The target is a PRC-barrel domain-containing protein from Archaea, and the sequence used here may be just one domain of it. The binding site runs along its strands and neighbouring loops, where hydrophobic side chains lie among many acidic ones.

Target sequence: MTGVTKGERVDAKGIVGKTIVGKSGKKIGTVEDLIYEVRTGELVYLAIKNATAYANTFQFEKSDEGFEEIPYSAVISIGDFVVVAEEDII

The binder is a nanobody (VHH), starting from this sequence: EVQLVESGGGLVQPGGSLRLSCAASGFTFSDYWMSWVRQAPGKGLEWVADISQDGSEKYYVDSVKGRFTISRDNAKKSLYLQMNSLRAEDTAVYYCARIRKGSTPFLYFRHRGQGTLVTVSS

The predicted pose of the binder on its target:
């Protein structure tokens, strides 16, 4: 389970625009935005854009504003790519 | 397209006051709950205050109750934070944020401004 670690800075500007890939190595899409729960300050979802054909095989949760979303708990690592566990998206 | 621009930050001594402003554009301001959140150096986002669409409901984190007042002017599409009795722990970048519609108060990172720095130091 990933999340914001005390003492570790999550650079939101550095995450938006990154390519999202699954553990499979297949592209899923691009990070469009980050979604926080206001009262806790926790990062809870990534909103995505440019969903690939592979991504279309998933049943994404959608925000009230219609963005497709990946739970942040599905994120394994963030580097040049955002790597997610596909089993945690569904 | 959603744009929020914060201003009014600065350096202030403990016990001092500041008034933050936020100019909104690119959306129907009066349709949304708005929030002030802050981020101290090396820390995560901390919620400070929320205000309802018409300003009738206001909520604050316990550490600022009695010292901070959130307000809005829908005609001017503006959000405000009056900060009194400032303390060193109030030092942070303050962000104006639009709360997305829905039962759970979520915000999008991109539906917040660039921030305004408040430094409380003797």
């Amino acid at each position: 389970m990933t999340g914001v670690t005390k003492g570790e800075r999550v650079d939101a500007k550095g995450i938006v625009g990154k390519t999202i890939v699954g553990k499979s190595g297949k592209k899923i899409g691009t990070v469009e935005d980050l979604i926080y729960e206001v009262r806790t300050g926790e990062l809870v979802y990534l909103a995505i854009k440019n969903a690939t054909a592979y991504a279309n095989t998933f049943q994404f949760e959608k925000s009230d504003e219609g963005f497709e979303e990946i739970p942040y708990s599905a994120v394994i690592s963030i580097g040049d790519f955002v790597v997610v566990a596909e089993e945690d998206i569904i | 397209e959603v744009q929020l621009v914060e201003s009014g930050g600065g350096l202030v001594q403990p016990g001092g006051s500041l008034r933050l402003s936020c100019a909104a554009s690119g959306f129907t301001f009066s349709d949304y709950w708005m929030s002030w959140v802050r981020q101290a150096p090396g820390k995560g986002l901390e919620w400070v205050a929320d205000i309802s669409q018409d300003g009738s409901e206001k909520y604050y984190v316990d550490s600022v109750k009695g010292r901070f007042t959130i307000s809005r002017d829908n005609a001017k599409k503006s959000l405000y934070l009056q900060m009194n009795s400032l303390r060193a722990e109030d030092t942070a970048v303050y962000y104006c944020a639009r709360i997305r519609k829905g039962s759970t108060p979520f915000l999008y990172f991109r539906h917040r401004g660039q921030g305004t720095l408040v430094t409380v130091s003797s």

All structures and outcomes below are computed predictions, and none has been checked by experiment. Residues are numbered sequentially along each chain, not by an antibody scheme.

In the starting model, the binder's CDR3 loop forms backbone hydrogen bonds along the target from Asp33 to Val38. Binder Arg98, Arg100 and Arg110 make salt bridges with target Glu65, Glu69 and Glu32, respectively, while framework Trp47 rests against target Val38 and Arg39. Each variant is built on and compared with the reference, meaning the best design so far.

The first variant carries D50I/Y59F in CDR2 and ranks worse than the starting design. In the reference, binder Asp50 forms a salt bridge with target Arg39, which binder Tyr59 only grazes. Isoleucine cannot make that charge pair, a plausible cost, but the variant's placement is too uncertain to show what replaces it.

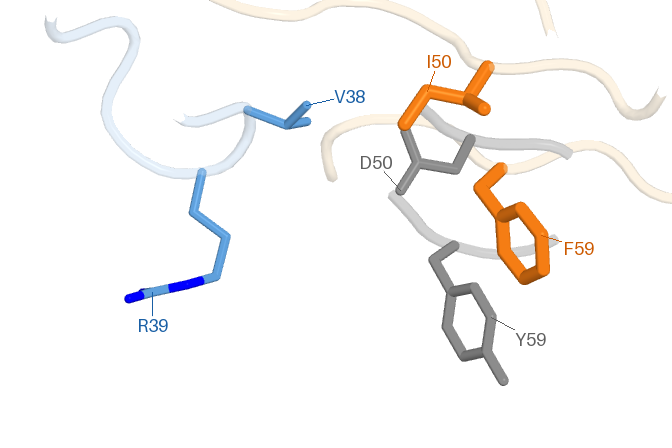
D50I/Y59F is shown near target Val38 and Arg39, with old side chains in gray, new ones in orange and target residues in blue. The close-ups each come from a single predicted structure, whose polar contacts are dashed; some don't hold up in repeat predictions, and the text doesn't count them.

K101S/P105G, in CDR3, leaves the prediction essentially unchanged. Binder Ser101 sits against target Asp64, which the lysine hardly reached. Gly105 keeps the backbone hydrogen bond to target Val38 but lacks proline's packing there, and binder Phe106 loses contact with target Tyr45. These changes may cancel, and neither substitution is kept.

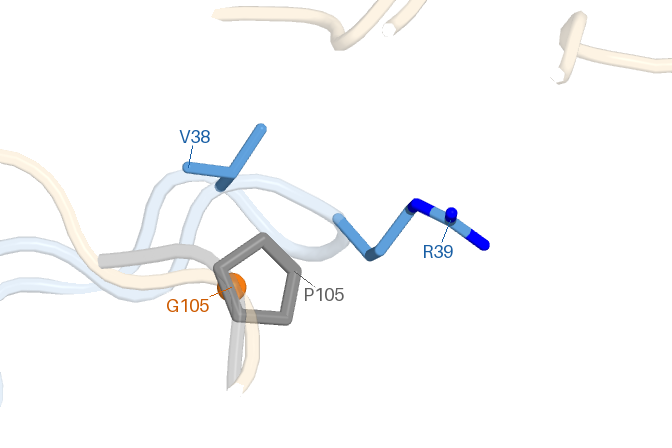
P105G is shown beside target Val38 and Arg39.

S35I/Y108W is predicted to weaken binding. Binder Ser35, in CDR1, only skims target Val38, whereas Tyr108 lies against target Asp33, Ile35 and Glu65 and hydrogen-bonds to Ser63. Both replacements add bulk, but without a reliably modelled complex, crowding is only a guess.

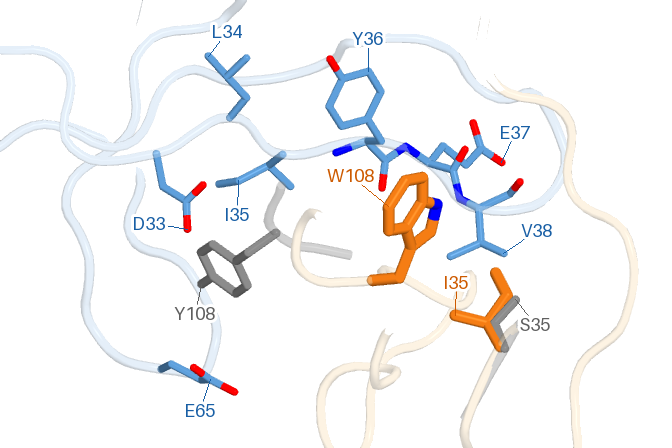
Y108W/S35I is overlaid on the earlier design's pose, with target Asp33 through Val38 and Glu65.

L107F/Y108S comes out ahead in the prediction and becomes the reference. Binder Phe107 keeps leucine's backbone bond to target Tyr36 and its packing against Tyr36 and Val38, where an aromatic ring may fit more fully. Ser108 trades tyrosine's broad contacts for a hydrogen bond to target Asp33. Binder Ile99 also gains contact with target Val38. Because the substitutions arrive together, neither can take sole credit.

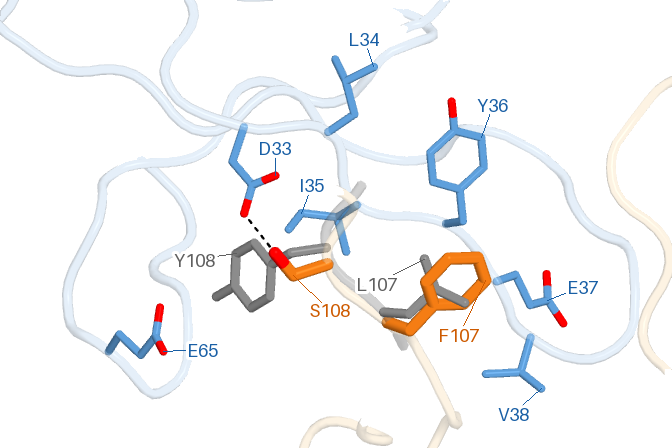
Y108S/L107F is shown along target Asp33 through Val38, with Glu65.

R100Q/R110K brings a predicted gain, and both substitutions are carried forward. Binder Gln100 gives up the salt bridge to target Glu69 and rests against Asp64. Lys110 retains arginine's salt bridge to target Glu32 and adds a hydrogen bond to that residue's backbone. Elsewhere, the backbone of binder Lys101 bonds to target Asp64, and framework Leu45 reaches target Gly41. Together these additions may outweigh the lost charge pair.

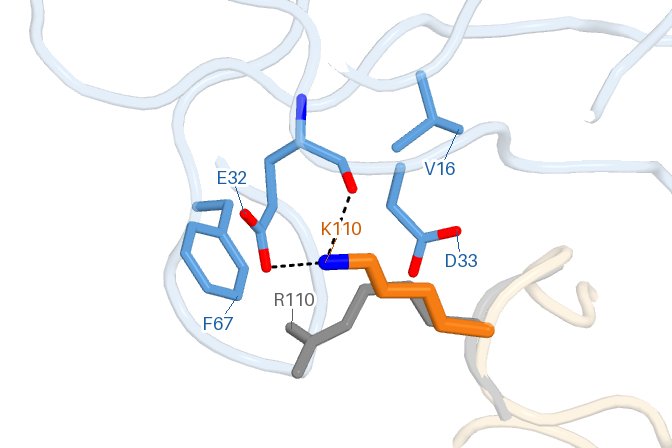
R110K is shown with target Val16, Glu32, Asp33 and Phe67.

P105S/F106L/K110G ranks far worse than this new reference. Binder Ser105 exchanges packing on target Val38 for a hydrogen bond to Glu37, and Leu106 no longer reaches target Tyr36. Gly110 keeps a backbone bond to target Asp33 but loses all of lysine's contacts with Glu32. Removing a positive side chain from this acidic patch is a likely contributor.

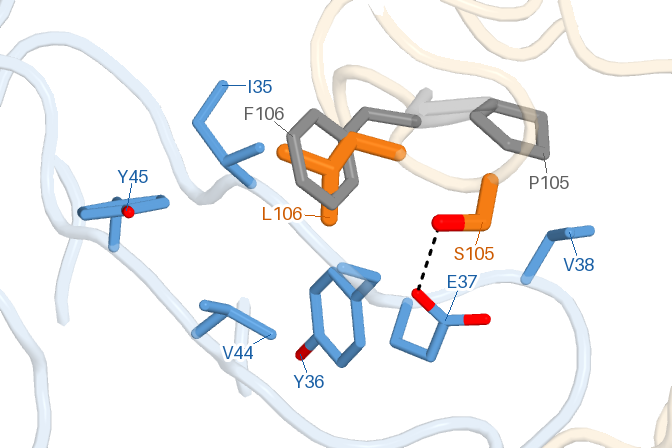
F106L/P105S is shown against target Ile35 through Val38, Val44 and Tyr45.

With F107L/S108M, the predicted loss is large. Binder Leu107 holds the backbone bond to target Tyr36 but loses the packing against Tyr36 and Val38. Met108 touches target Asp33, Glu65 and Phe67, yet cannot donate serine's hydrogen bond. Nonpolar contact with carboxylates is probably a poor substitute for that bond.

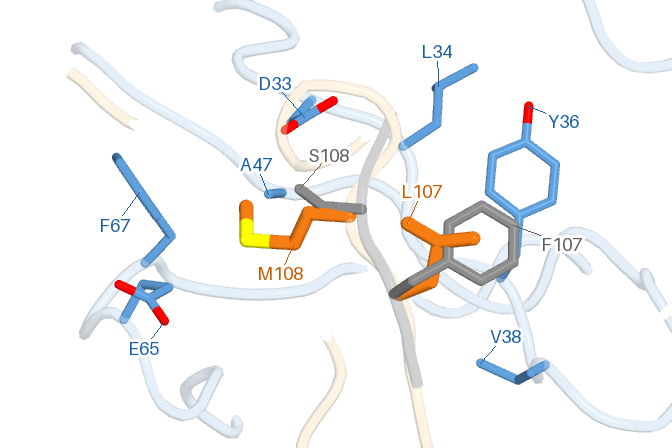
S108M/F107L is shown with target Asp33, Tyr36, Val38, Glu65 and Phe67.

I99D/F107L is expected to hurt binding greatly. In the reference, binder Ile99 lies at the edge of target Val38, and Phe107 covers target Tyr36 and Val38. The variant has no dependable modelled position, so its contacts are unknown. Placing a charge beside this hydrophobic patch while removing the ring could be costly.

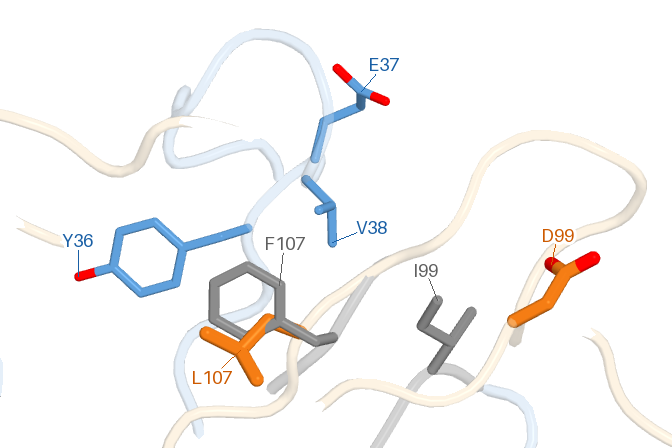
F107L/I99D is shown near target Tyr36, Glu37 and Val38.

K101N/P105Y/F106M comes out behind in the prediction. Binder Asn101 loses the backbone bond to target Asp64, and Met106 keeps most of phenylalanine's contacts but not the one with target Glu37. Tyr105 preserves the interactions with target Val38 and extends to Arg39, apparently without making up for the losses.

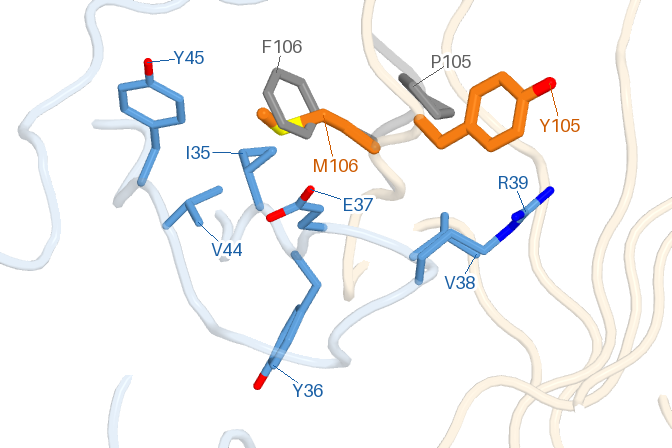
F106M/P105Y is shown with target Ile35 through Arg39, Val44 and Tyr45.

Y59F/K101H/S108E is predicted to weaken binding sharply. Binder position 59 remains marginal to target Arg39, while His101 loses the bond to target Asp64 and finds no stable partner. Glu108 replaces a hydrogen bond donor with a negative charge close to target Asp33 and Glu65, making repulsion the most natural explanation.

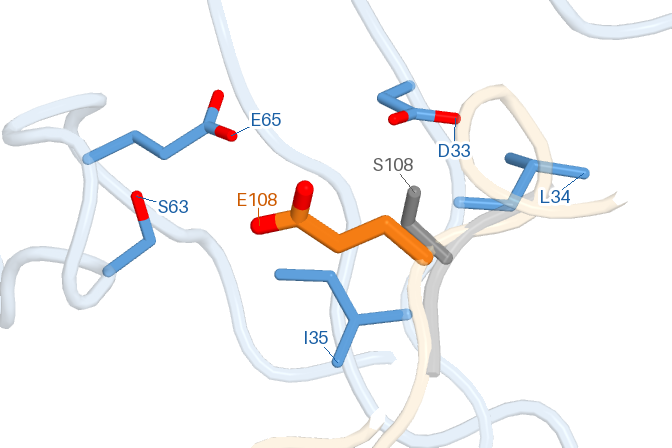
S108E is shown among target Asp33, Leu34, Ile35, Ser63 and Glu65.

G102S/H111N falls far behind in the prediction. Binder Ser102 gains a backbone hydrogen bond to target Asp64, which glycine scarcely touched, and Asn111 hydrogen-bonds to target Glu65 where histidine packed. Binder Lys110 loses its bond to the backbone of target Glu32, but the contacts do not readily explain so large a drop.

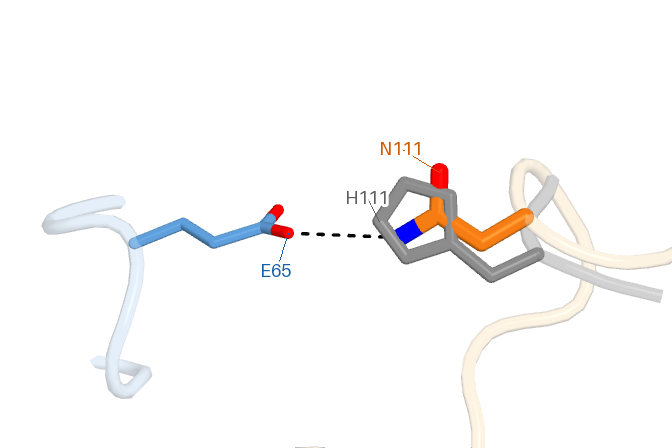
H111N is shown next to target Glu65.

R98W/S108A gives a large predicted loss. Binder Trp98 barely reaches target Glu65, with which arginine formed a salt bridge, and Ala108 lacks the hydroxyl that bonded to target Asp33. Each substitution removes a partner for an acidic side chain, so both may contribute.

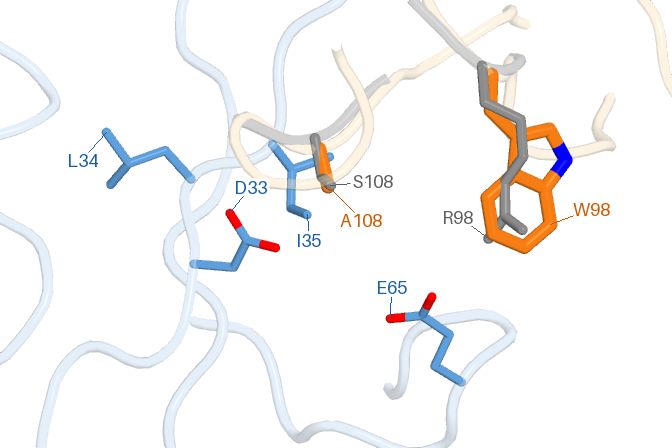
S108A/R98W is shown with target Asp33, Leu34, Ile35 and Glu65.

F107L/K110R, which restores two starting residues, ranks far worse. Binder Leu107 still contacts target Tyr36 and Val38. Arg110 keeps the salt bridge to target Glu32 and adds one to Glu65, though it loses the bond to the Glu32 backbone. These contacts hardly account for the outcome; leucine may simply cover the same surface less well than phenylalanine.

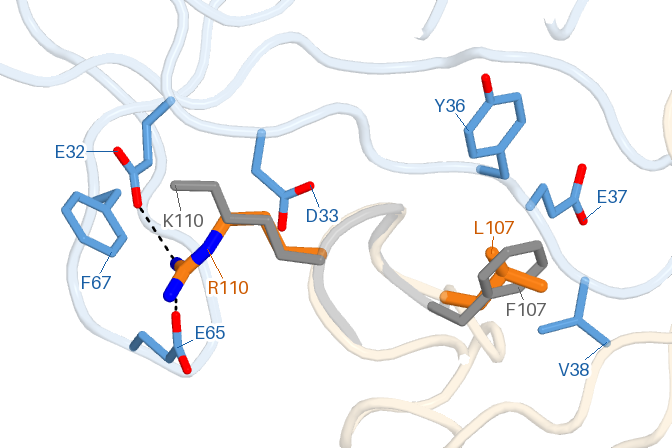
K110R/F107L is shown with target Glu32, Asp33, Tyr36, Val38 and Glu65.

D50L/G102R/S108R ranks about level with the reference and is not adopted. Binder Leu50 forfeits the salt bridge to target Arg39, and binder Gln100 and Lys101 let go of target Asp64. In exchange, Arg102 pairs with target Glu69, and Arg108 replaces serine's hydrogen bond with salt bridges to target Glu32, Asp33 and Glu65. The added charge pairs plausibly offset the losses.

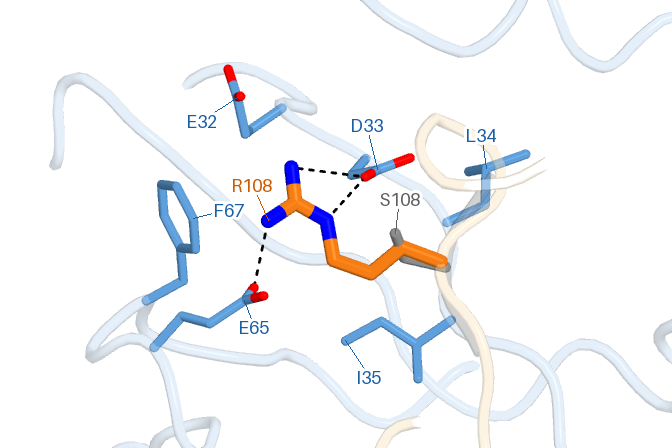
S108R is shown among target Glu32 through Ile35, Glu65 and Phe67.

G102D/F107L is expected to hurt substantially. Binder Asp102 makes no lasting contact, and Leu107 keeps the same partners as phenylalanine. Meanwhile, binder Arg98 loses its salt bridge to target Glu65, and Lys101 its bond to target Asp64. The new negative charge may push CDR3 away from this acidic loop, adding to any cost of removing the ring.

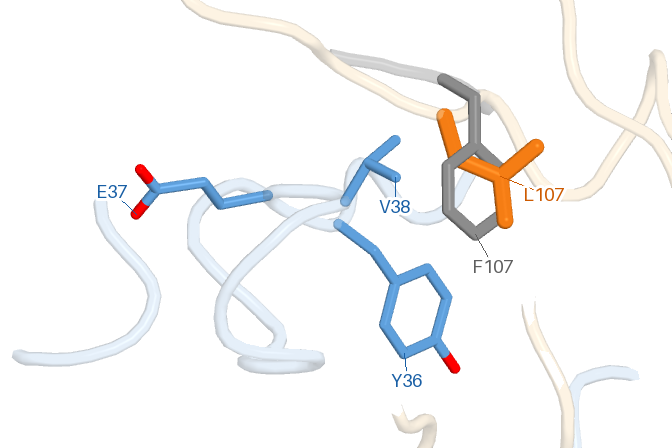
F107L is shown beside target Tyr36, Glu37 and Val38.

For F106Y/F107L/K110R, predicted binding is much weaker. Binder Tyr106 and Leu107 touch the same target residues as the phenylalanines did, and Arg110 keeps the salt bridge to target Glu32 while losing the bond to its backbone. The contacts again explain little. Since F107L/K110R already ranks far worse without it, the tyrosine need not be at fault.

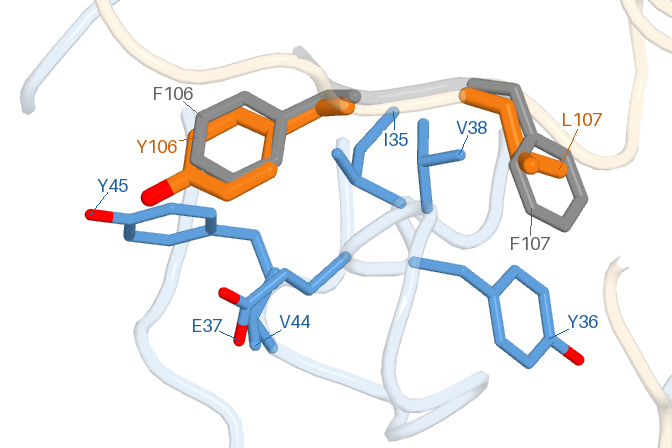
F106Y/F107L is shown against target Ile35 through Val38, Val44 and Tyr45.

Q100R/F106K/F109L is predicted to strengthen binding and becomes the reference. Binder Arg100 regains the salt bridge to target Glu69 while staying against Asp64. Lys106 preserves the packing on target Ile35, Tyr36, Val44 and Tyr45 and adds a salt bridge to Glu37, as suits a hydrocarbon chain with a charged tip. Leu109 keeps the backbone bonds to target Asp33 and Leu34 but gives up contact with Ala12, Lys13 and Val16. The new salt bridges may outweigh both that loss and the approach of binder Arg112 to the like-charged target Lys13.

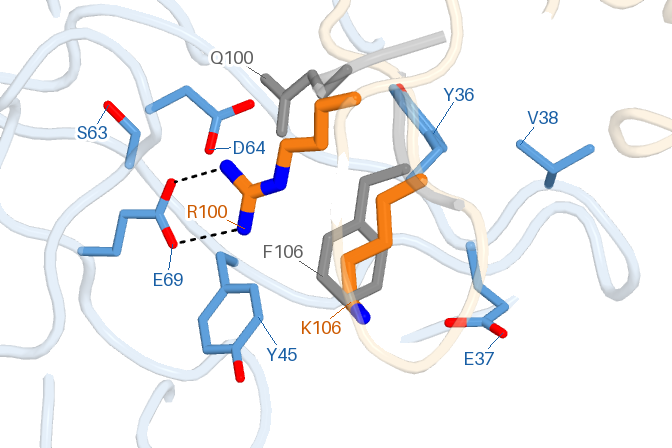
F106K/Q100R is shown with target Tyr36, Glu37, Tyr45, Asp64 and Glu69.

This last variant is the best design overall and ranks far better than the start, with a confidently predicted interface. Its net substitutions are F106K/L107F/Y108S/F109L/R110K, all in CDR3, since position 100 has returned to arginine.

Final sequence: EVQLVESGGGLVQPGGSLRLSCAASGFTFSDYWMSWVRQAPGKGLEWVADISQDGSEKYYVDSVKGRFTISRDNAKKSLYLQMNSLRAEDTAVYYCARIRKGSTPKFSLKHRGQGTLVTVSS

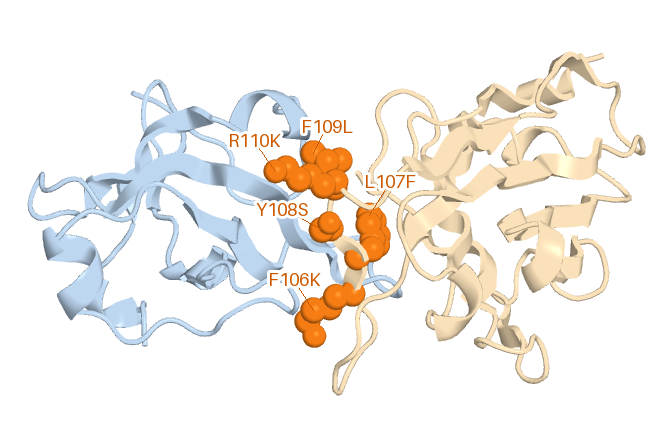
The whole final complex is shown with the target in pale blue, the binder in pale orange and side chains that differ from the start as orange spheres.

The predictions favor a binder whose CDR3 backbone, at positions 105, 107, 109 and 110, hydrogen-bonds along target Asp33 to Val38. They favor phenylalanine at 107, over target Tyr36 and Val38: every return to leucine ranks far worse, although always alongside other substitutions. At 106, a long side chain with a positive tip appears to suit both the hydrophobic surface and target Glu37, while leucine seems sufficient at 109.

Around this core, the predictions favor partners for the target's charges. These are binder Lys110 for target Glu32, a donor such as Ser108 for target Asp33, and Asp50 for target Arg39. Binder Arg100 can pair with target Glu69, though glutamine also appears there in an improved design, and binder Arg98, Pro105 and His111 seem best left in place. The changes to avoid, judging from these combined substitutions, are acidic residues at 99, 102 or 108, nonpolar residues at 108, and giving up a salt bridge without gaining polar contacts in return.